The target is a DUF2591 domain-containing protein; the sequence shown may be one domain of it: MTKIKTSELTGKALDWAVAVALGHEVKVRGWQDITDTLDPVEDAEMIAFHRERKTVRVSARQLPGSGMWPNPKYSTDWAQGGPIIEREEIGFFQKKDEGYCQAAKPGAEFVRRGPTPLIAAMRCFVASKLGDEVDVPEELL
The binder is a nanobody, numbered like the target, sequentially along the chain. This is the first parent: QVQLQESGGGLVQPGGSLRLSCAASGSKVSKMYVGWYRQPPGKQREWVATINIGGDTDYADSVKGRFAISRDNAKNTVYLQMNDLKPEDTAVYYCNADYFLLESWGQGTQVTVSS
Every structure and outcome below is computed, resting on how a model rates the interface, and nothing here has been measured.

### Design 1: L101H

L101 sits in CDR3. In the parent its side chain packs against R29 and G30 on a target strand and I34 and T55 in nearby loops, while its backbone hydrogen-bonds to R57. The change puts histidine there.

The variant is much less likely to bind, by the model, and the parent stays. The model can't place H101 with any confidence, so there are no new contacts to read. A likely reason is polarity: histidine is a poorer match than leucine for a spot that is largely filled by packing.

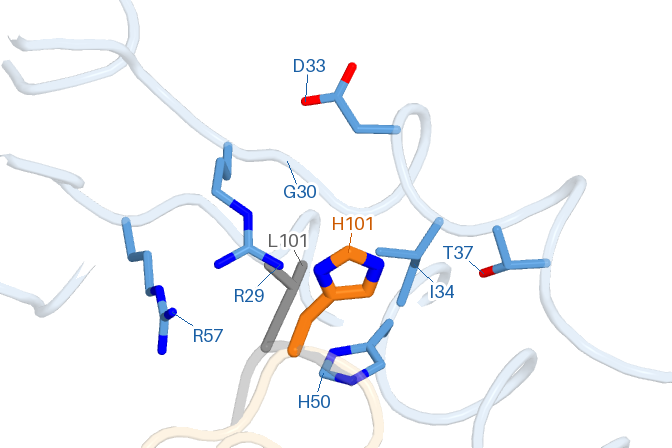
Binder L101H in orange over the old side chain in gray, laid onto the parent's pose, with target residues including R29, G30, I34 and R57 in blue. Dashes in these pictures mark polar contacts in a single prediction; some don't hold up in repeat predictions, and the text doesn't count them.

### Design 2: E103S

E103, near the end of CDR3, packs on the target's P70 and N71, and its side chain hydrogen-bonds to the backbone of N71. Serine replaces it.

Predicted affinity falls sharply, and the parent is kept. Again the model gives no trustworthy placement for the new residue. Serine is shorter than glutamate and carries no charge, so it probably can't reach the N71 loop in the same way.

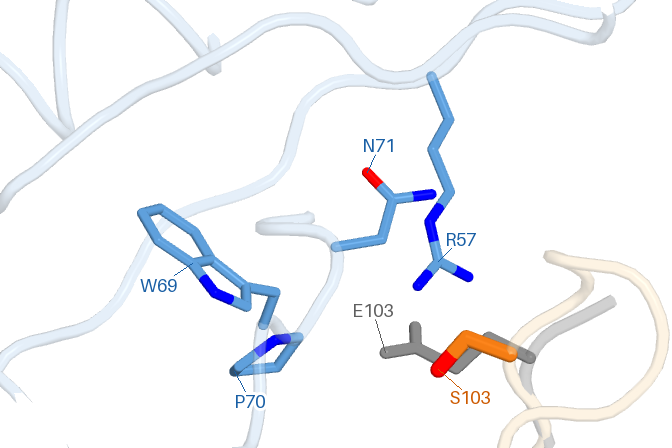
Binder E103S laid onto the parent's pose, with target residues R57, W69, P70 and N71.

### Design 3: G35A/D98Y

Two changes come together. G35, in CDR1, makes only slight contact with the target's M68. D98, in CDR3, forms a salt bridge with two target arginines, R29 and R57. They become alanine and tyrosine.

The pair is computed to be strongly unfavorable, and the parent stands. Neither new residue gets a reliable position. Tyrosine has no negative charge to offer the two arginines, which may account for much of the loss, but the pair doesn't separate that from any effect of G35A.

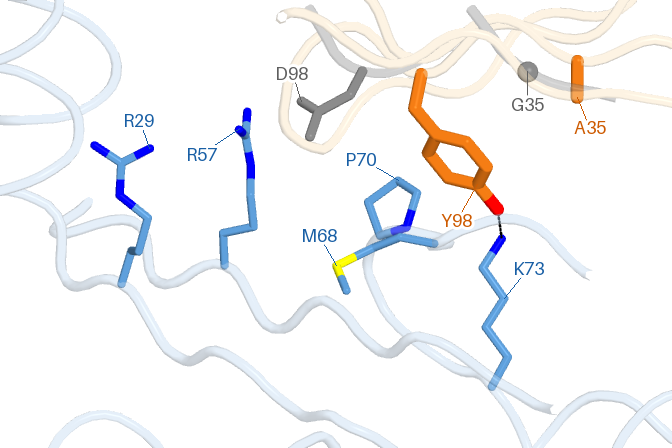
Binder changes D98Y and G35A, with target residues R29, R57, M68, P70 and K73.

### Design 4: D98H/L102M

D98 is changed again, this time to histidine, and L102 becomes methionine. In the parent D98 bridges R29 and R57, while L102 packs on M46, F49 and H50 of a target helix.

This design ranks far lower than the parent, which is retained. The model commits to no pose for either residue. As with tyrosine, histidine lacks aspartate's negative charge, a plausible cause of trouble beside two arginines. What L102M contributes can't be told from this pair.

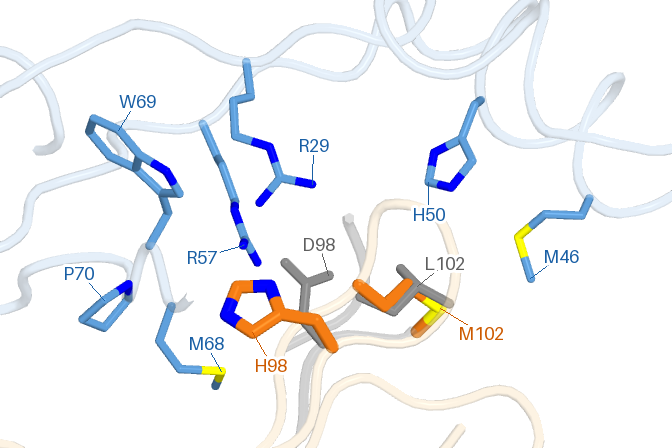
Binder changes L102M and D98H laid onto the parent's pose, with target residues including R29, R57, M46 and H50.

### Design 5: D58E/F100Y

D58, in CDR2, only grazes the target's G65. F100, in CDR3, packs on L38, and its backbone hydrogen-bonds to H50. The changes are to glutamate and tyrosine.

Predicted affinity increases, and this design becomes the parent. E58 still only grazes G65. Y100 now packs on I34 as well as L38, though the backbone bond to H50 is no longer seen. The wider packing may help, but the contacts don't fully explain the gain, and the two changes aren't separated.

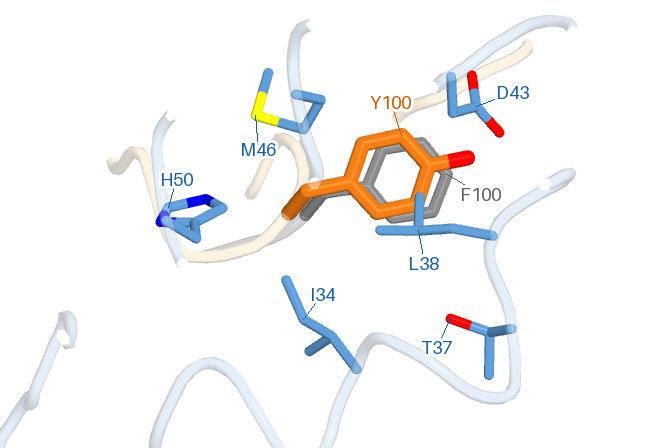
Binder change F100Y, with target residues I34, T37, L38, D43, M46 and H50.

### Design 6: Y33F/V34A

Both changes are in CDR1, at residues on the fringe of the interface. Y33 lightly touches the target's G67 and M68, and V34 lightly touches M68. Phenylalanine removes a hydroxyl, and alanine trims the side chain.

The pair is disfavored by the calculation, and the parent stays. Locally little moves, as both new residues keep the same light contacts. Elsewhere, the binder's framework residue Q44 loses a hydrogen bond to the target's R87. The local contacts don't explain the drop.

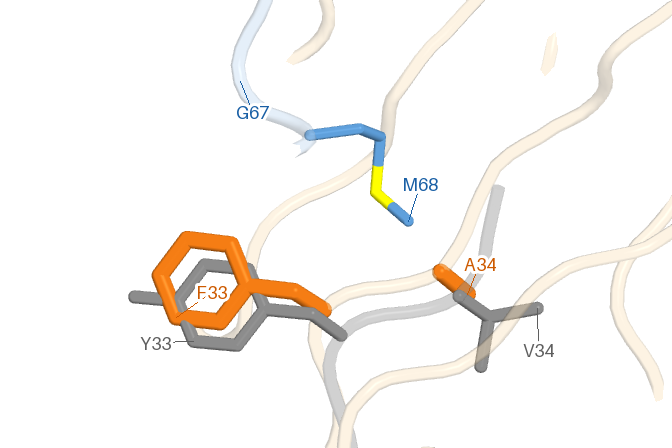
Binder changes Y33F and V34A, with target residues G67 and M68.

### Design 7: L101F/L102F

Two neighboring CDR3 leucines both become phenylalanine. In the current parent, L101 packs on R29, G30, H50 and T55, and L102 packs on M46 and H50.

By the model, this design is far less likely to bind, so the parent is unchanged. Neither phenylalanine is placed with confidence. Both remain hydrophobic, so size is the likelier difficulty: two bulkier aromatic rings may not fit where two leucines did. Which of them matters more is unknown.

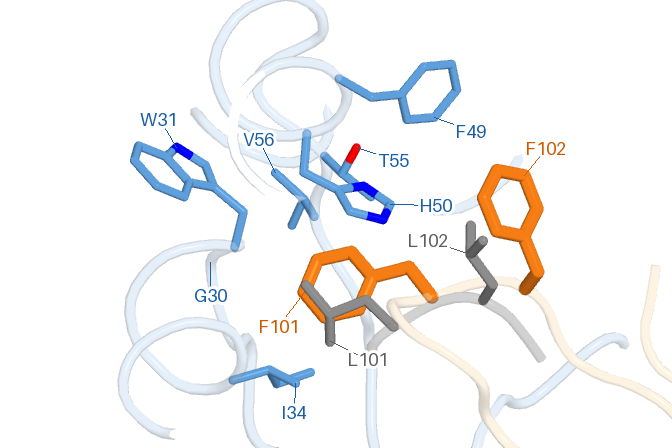
Binder changes L101F and L102F, with target residues including G30, I34, F49, H50 and T55.

### Design 8: L102E

L102 is changed by itself, to glutamate. The leucine packs on M46 and H50 of the target helix.

The change is computed to be favorable, and the design becomes the new parent. E102 still packs on M46 and now hydrogen-bonds to H50, something leucine's side chain can't do. Other contacts appear too: the binder's K31 forms a salt bridge with the target's E42, and the backbones of R45 and W47 hydrogen-bond to Q62. The polar partner at H50 is a reasonable explanation, perhaps helped by these additions.

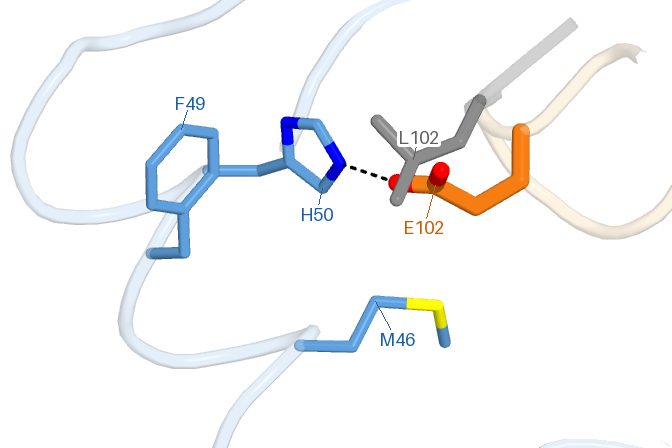
Binder change L102E, with target residues M46, F49 and H50.

### Design 9: Y99L/E102S

Y99, in CDR3, packs on the target's T37, L38, D43 and M46, and its side chain hydrogen-bonds to D43 and to the backbone of T37. E102 packs on M46 and hydrogen-bonds to H50. They become leucine and serine.

The design ranks much lower, and the parent holds. L99 keeps only the packing on M46, and S102 has just a faint contact with R57. The neighboring Y100 loses its packing on W31 and its hydrogen bond to that residue's backbone, though its own backbone gains one to R57. Leucine can't replace tyrosine's side-chain hydrogen bonds, which probably hurts, but the loss belongs to the pair.

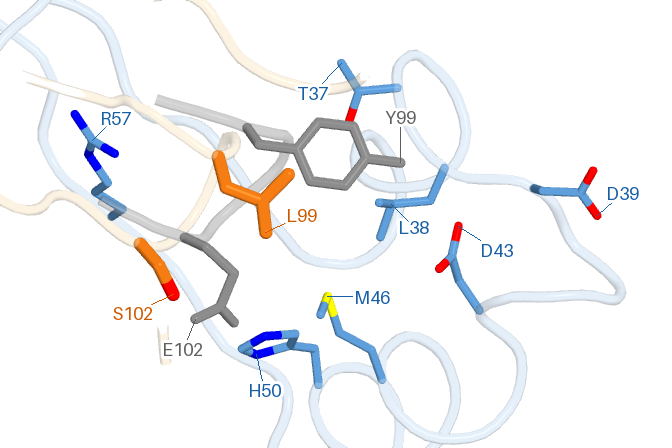
Binder changes Y99L and E102S, with target residues including T37, D43, M46, H50 and R57.

### Design 10: Y100F/E102K

Y100 packs on W31, I34, L38, M46 and H50. Its side chain hydrogen-bonds to the backbone of W31, and its own backbone to R29. E102 packs on M46 and hydrogen-bonds to H50. The changes remove a hydroxyl at 100 and swap a negative charge for a positive one at 102.

Predicted affinity drops steeply, leaving the parent in place. No dependable pose emerges for either residue. Phenylalanine can't make the side-chain hydrogen bond to W31, and lysine reverses the charge beside H50; either could contribute, and the pair can't say which.

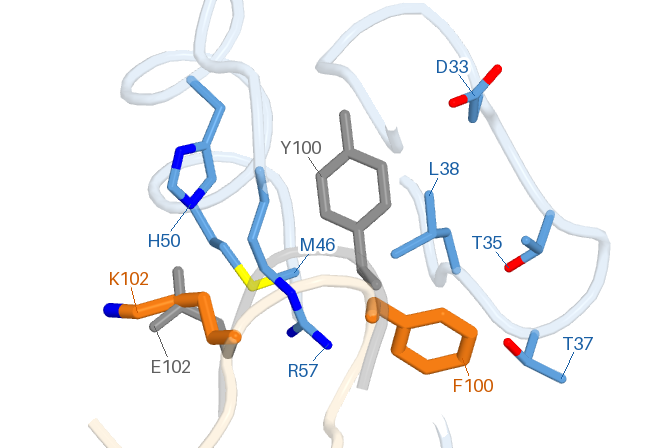
Binder changes Y100F and E102K laid onto the parent's pose, with target residues including T37, L38, M46, H50 and R57.

### Design 11: Y33D/I53S

Y33, in CDR1, lightly touches the target's G67 and M68. I53, in CDR2, packs on T37. Aspartate and serine take their places, both smaller and more polar.

The pair is favored by the calculation and becomes the parent. Yet D33 has the same light contacts as the tyrosine, and S53 touches T37 less than isoleucine did. The contacts therefore don't explain the gain, and it can't be assigned to either change.

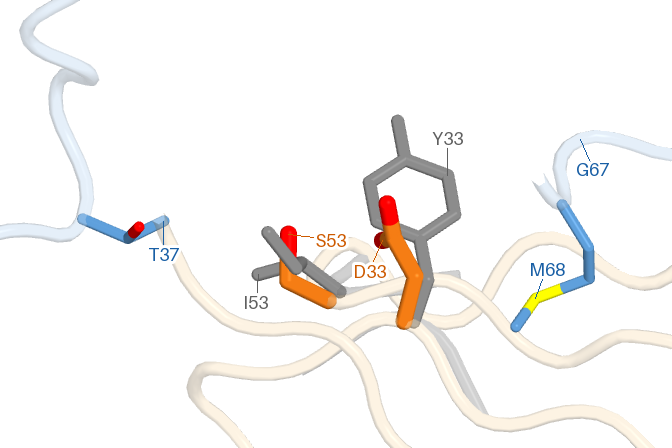
Binder changes Y33D and I53S, with target residues T37, G67 and M68.

### Design 12: V34Y/L101E

V34, in CDR1, has a light contact with M68. L101 packs on R29, G30, W31, H50 and T55. The first becomes a large aromatic residue, the second a charged one.

The result is a far lower ranking, and the parent remains. The model is unsure where either side chain goes. Glutamate brings charge to a position that leucine fills by packing, a likely problem even with R29 nearby, but V34Y may also be at fault.

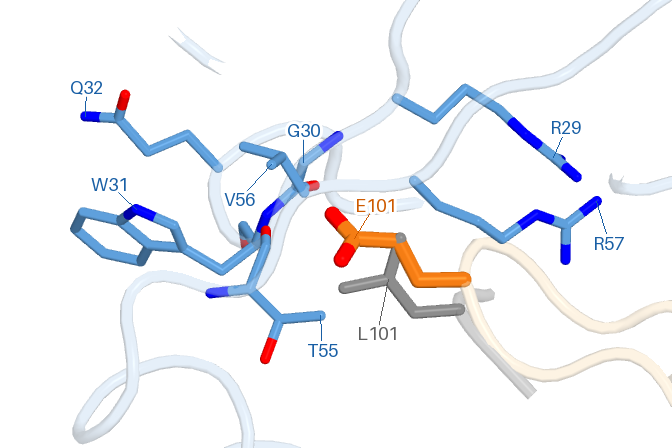
Binder change L101E laid onto the parent's pose, with target residues including R29, G30, W31, T55 and R57.

### Design 13: Y100M

Y100 is changed alone, to methionine. The tyrosine hydrogen-bonds to the backbone of W31 and packs on W31, I34, L38, M46 and H50.

This variant is less likely to bind, by the model, so the parent is kept. M100 packs on T37, L38 and M46, and its backbone hydrogen-bonds to R29. L101 picks up packing on I34, but Y99 loses both its packing on T37 and its hydrogen bond to that residue's backbone. Methionine is hydrophobic but has no hydroxyl, so the lost bond to W31 is a probable part of the cost.

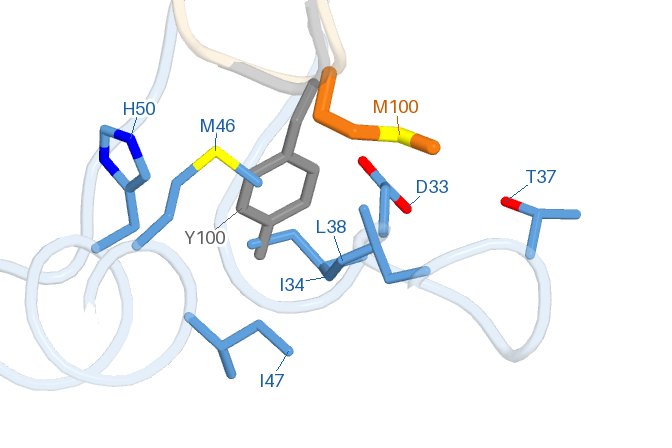
Binder change Y100M, with target residues including I34, T37, L38, M46 and H50.

### Design 14: D33L/L101Q

D33 lightly touches G67 and M68, and L101 packs on R29, G30, W31, H50 and T55. Leucine goes in at 33 and glutamine at 101.

The pair is computed to be highly unfavorable, and the parent doesn't change. Neither residue settles into a believable position. Glutamine is close to leucine in size but polar, which suggests that position 101 needs a greasy side chain as well as a suitable size. D33L may also add to the loss.

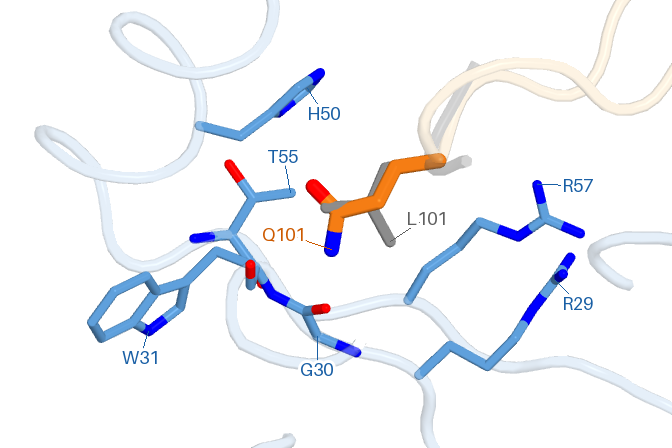
Binder change L101Q laid onto the parent's pose, with target residues R29, G30, W31, H50, T55 and R57.

### Design 15: Y99W/E103D

Y99 hydrogen-bonds to D43 and to the backbone of T37, and packs on T37, L38, D43 and M46. E103 packs on P70 and N71 and hydrogen-bonds to the backbone of N71. Tryptophan and aspartate are conservative replacements, one still aromatic and the other still acidic.

Predicted affinity nonetheless decreases greatly, and the parent stays. W99 keeps only M46, and D103 merely brushes P70 and N71. Y100 and L101 both lose their packing on W31, and Y100 loses its side-chain bond there while its backbone gains one to R57. Aspartate is shorter than glutamate, which may be why it loses its grip on N71.

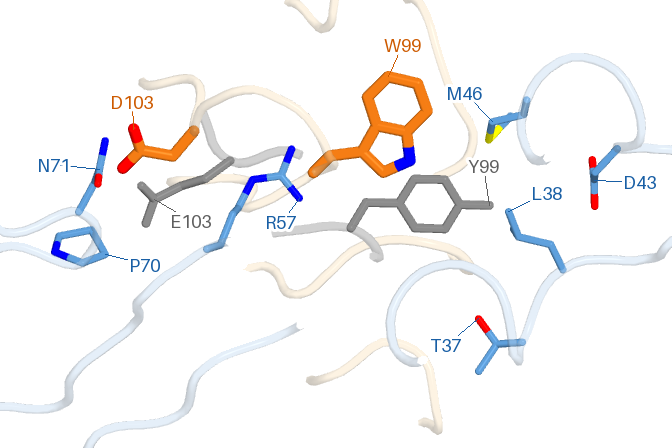
Binder changes Y99W and E103D, with target residues including T37, D43, M46, P70 and N71.

### Design 16: Y99A/Y100M

Both neighboring tyrosines change. Y99 contacts T37, L38, D43 and M46, with side-chain hydrogen bonds to D43 and the T37 backbone. Y100 packs on W31, I34, L38, M46 and H50 and hydrogen-bonds to the W31 backbone.

The double change ranks far below the parent, and the model finds no convincing pose for either residue. Y100M alone has a smaller predicted cost, so Y99A probably adds to the damage: alanine is too small to replace the tyrosine's packing and has no hydroxyl.

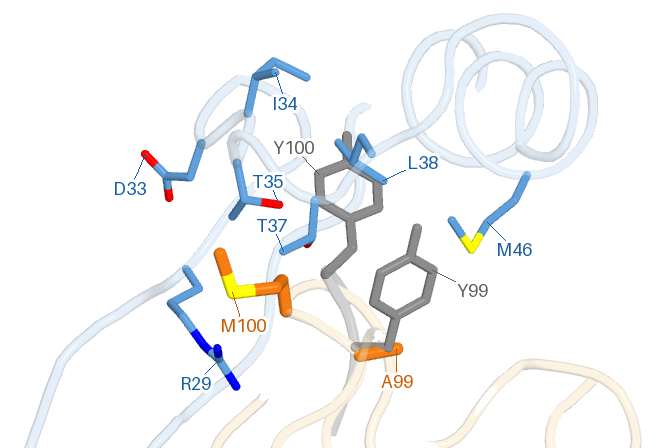
Binder changes Y100M and Y99A laid onto the parent's pose, with target residues including I34, T37, L38 and M46.

### The overall best

Design 11 is the best of the series. It carries Y33D, I53S, D58E, F100Y and L102E, and its predicted affinity is far higher than that of the starting nanobody: QVQLQESGGGLVQPGGSLRLSCAASGSKVSKMDVGWYRQPPGKQREWVATINSGGDTEYADSVKGRFAISRDNAKNTVYLQMNDLKPEDTAVYYCNADYYLEESWGQGTQVTVSS

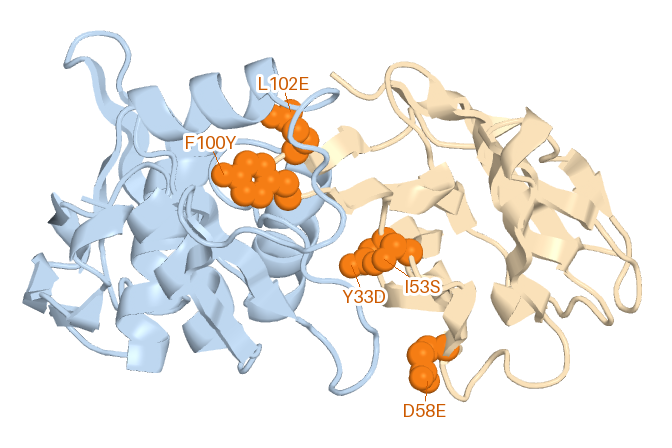
The whole final complex, with the target in pale blue, the binder in pale orange and the side chains that differ from the start as orange spheres.

### What this target wants from a binder

The predictions favor a CDR3 in which nearly every side chain from 98 to 103 has its own job. Position 98 wants a negative charge for R29 and R57; both neutral-or-basic replacements rank far lower, though each came with a second change. Position 99 wants tyrosine, which packs around T37, L38 and M46 and hydrogen-bonds to D43. Leucine, tryptophan and alanine all fare badly there, but never on their own.

Position 100 also favors tyrosine, for its packing and its hydrogen bond to the W31 backbone. Methionine alone is worse, and phenylalanine fails in a pair. Position 101 wants leucine: histidine alone is far worse, and phenylalanine, glutamate and glutamine fail in pairs, so both bulk and polarity look risky. Position 102 favors glutamate, which meets H50 and is supported by a change made alone. Position 103 wants glutamate's length as well as its charge, since serine fails alone and aspartate fails in a pair.

Around this core, K31 bridges the acidic E42 and D43, T50 hydrogen-bonds to the S66 backbone, and Y37 and W105 pack on P70. None of these four was varied, so they are sensible to keep but untested. At the edge, aspartate at 33 and serine at 53 are favored together, and glutamate at 58 came in with F100Y; their separate effects are unknown. The thing to avoid is disturbing CDR3, where even conservative swaps can be costly by the model.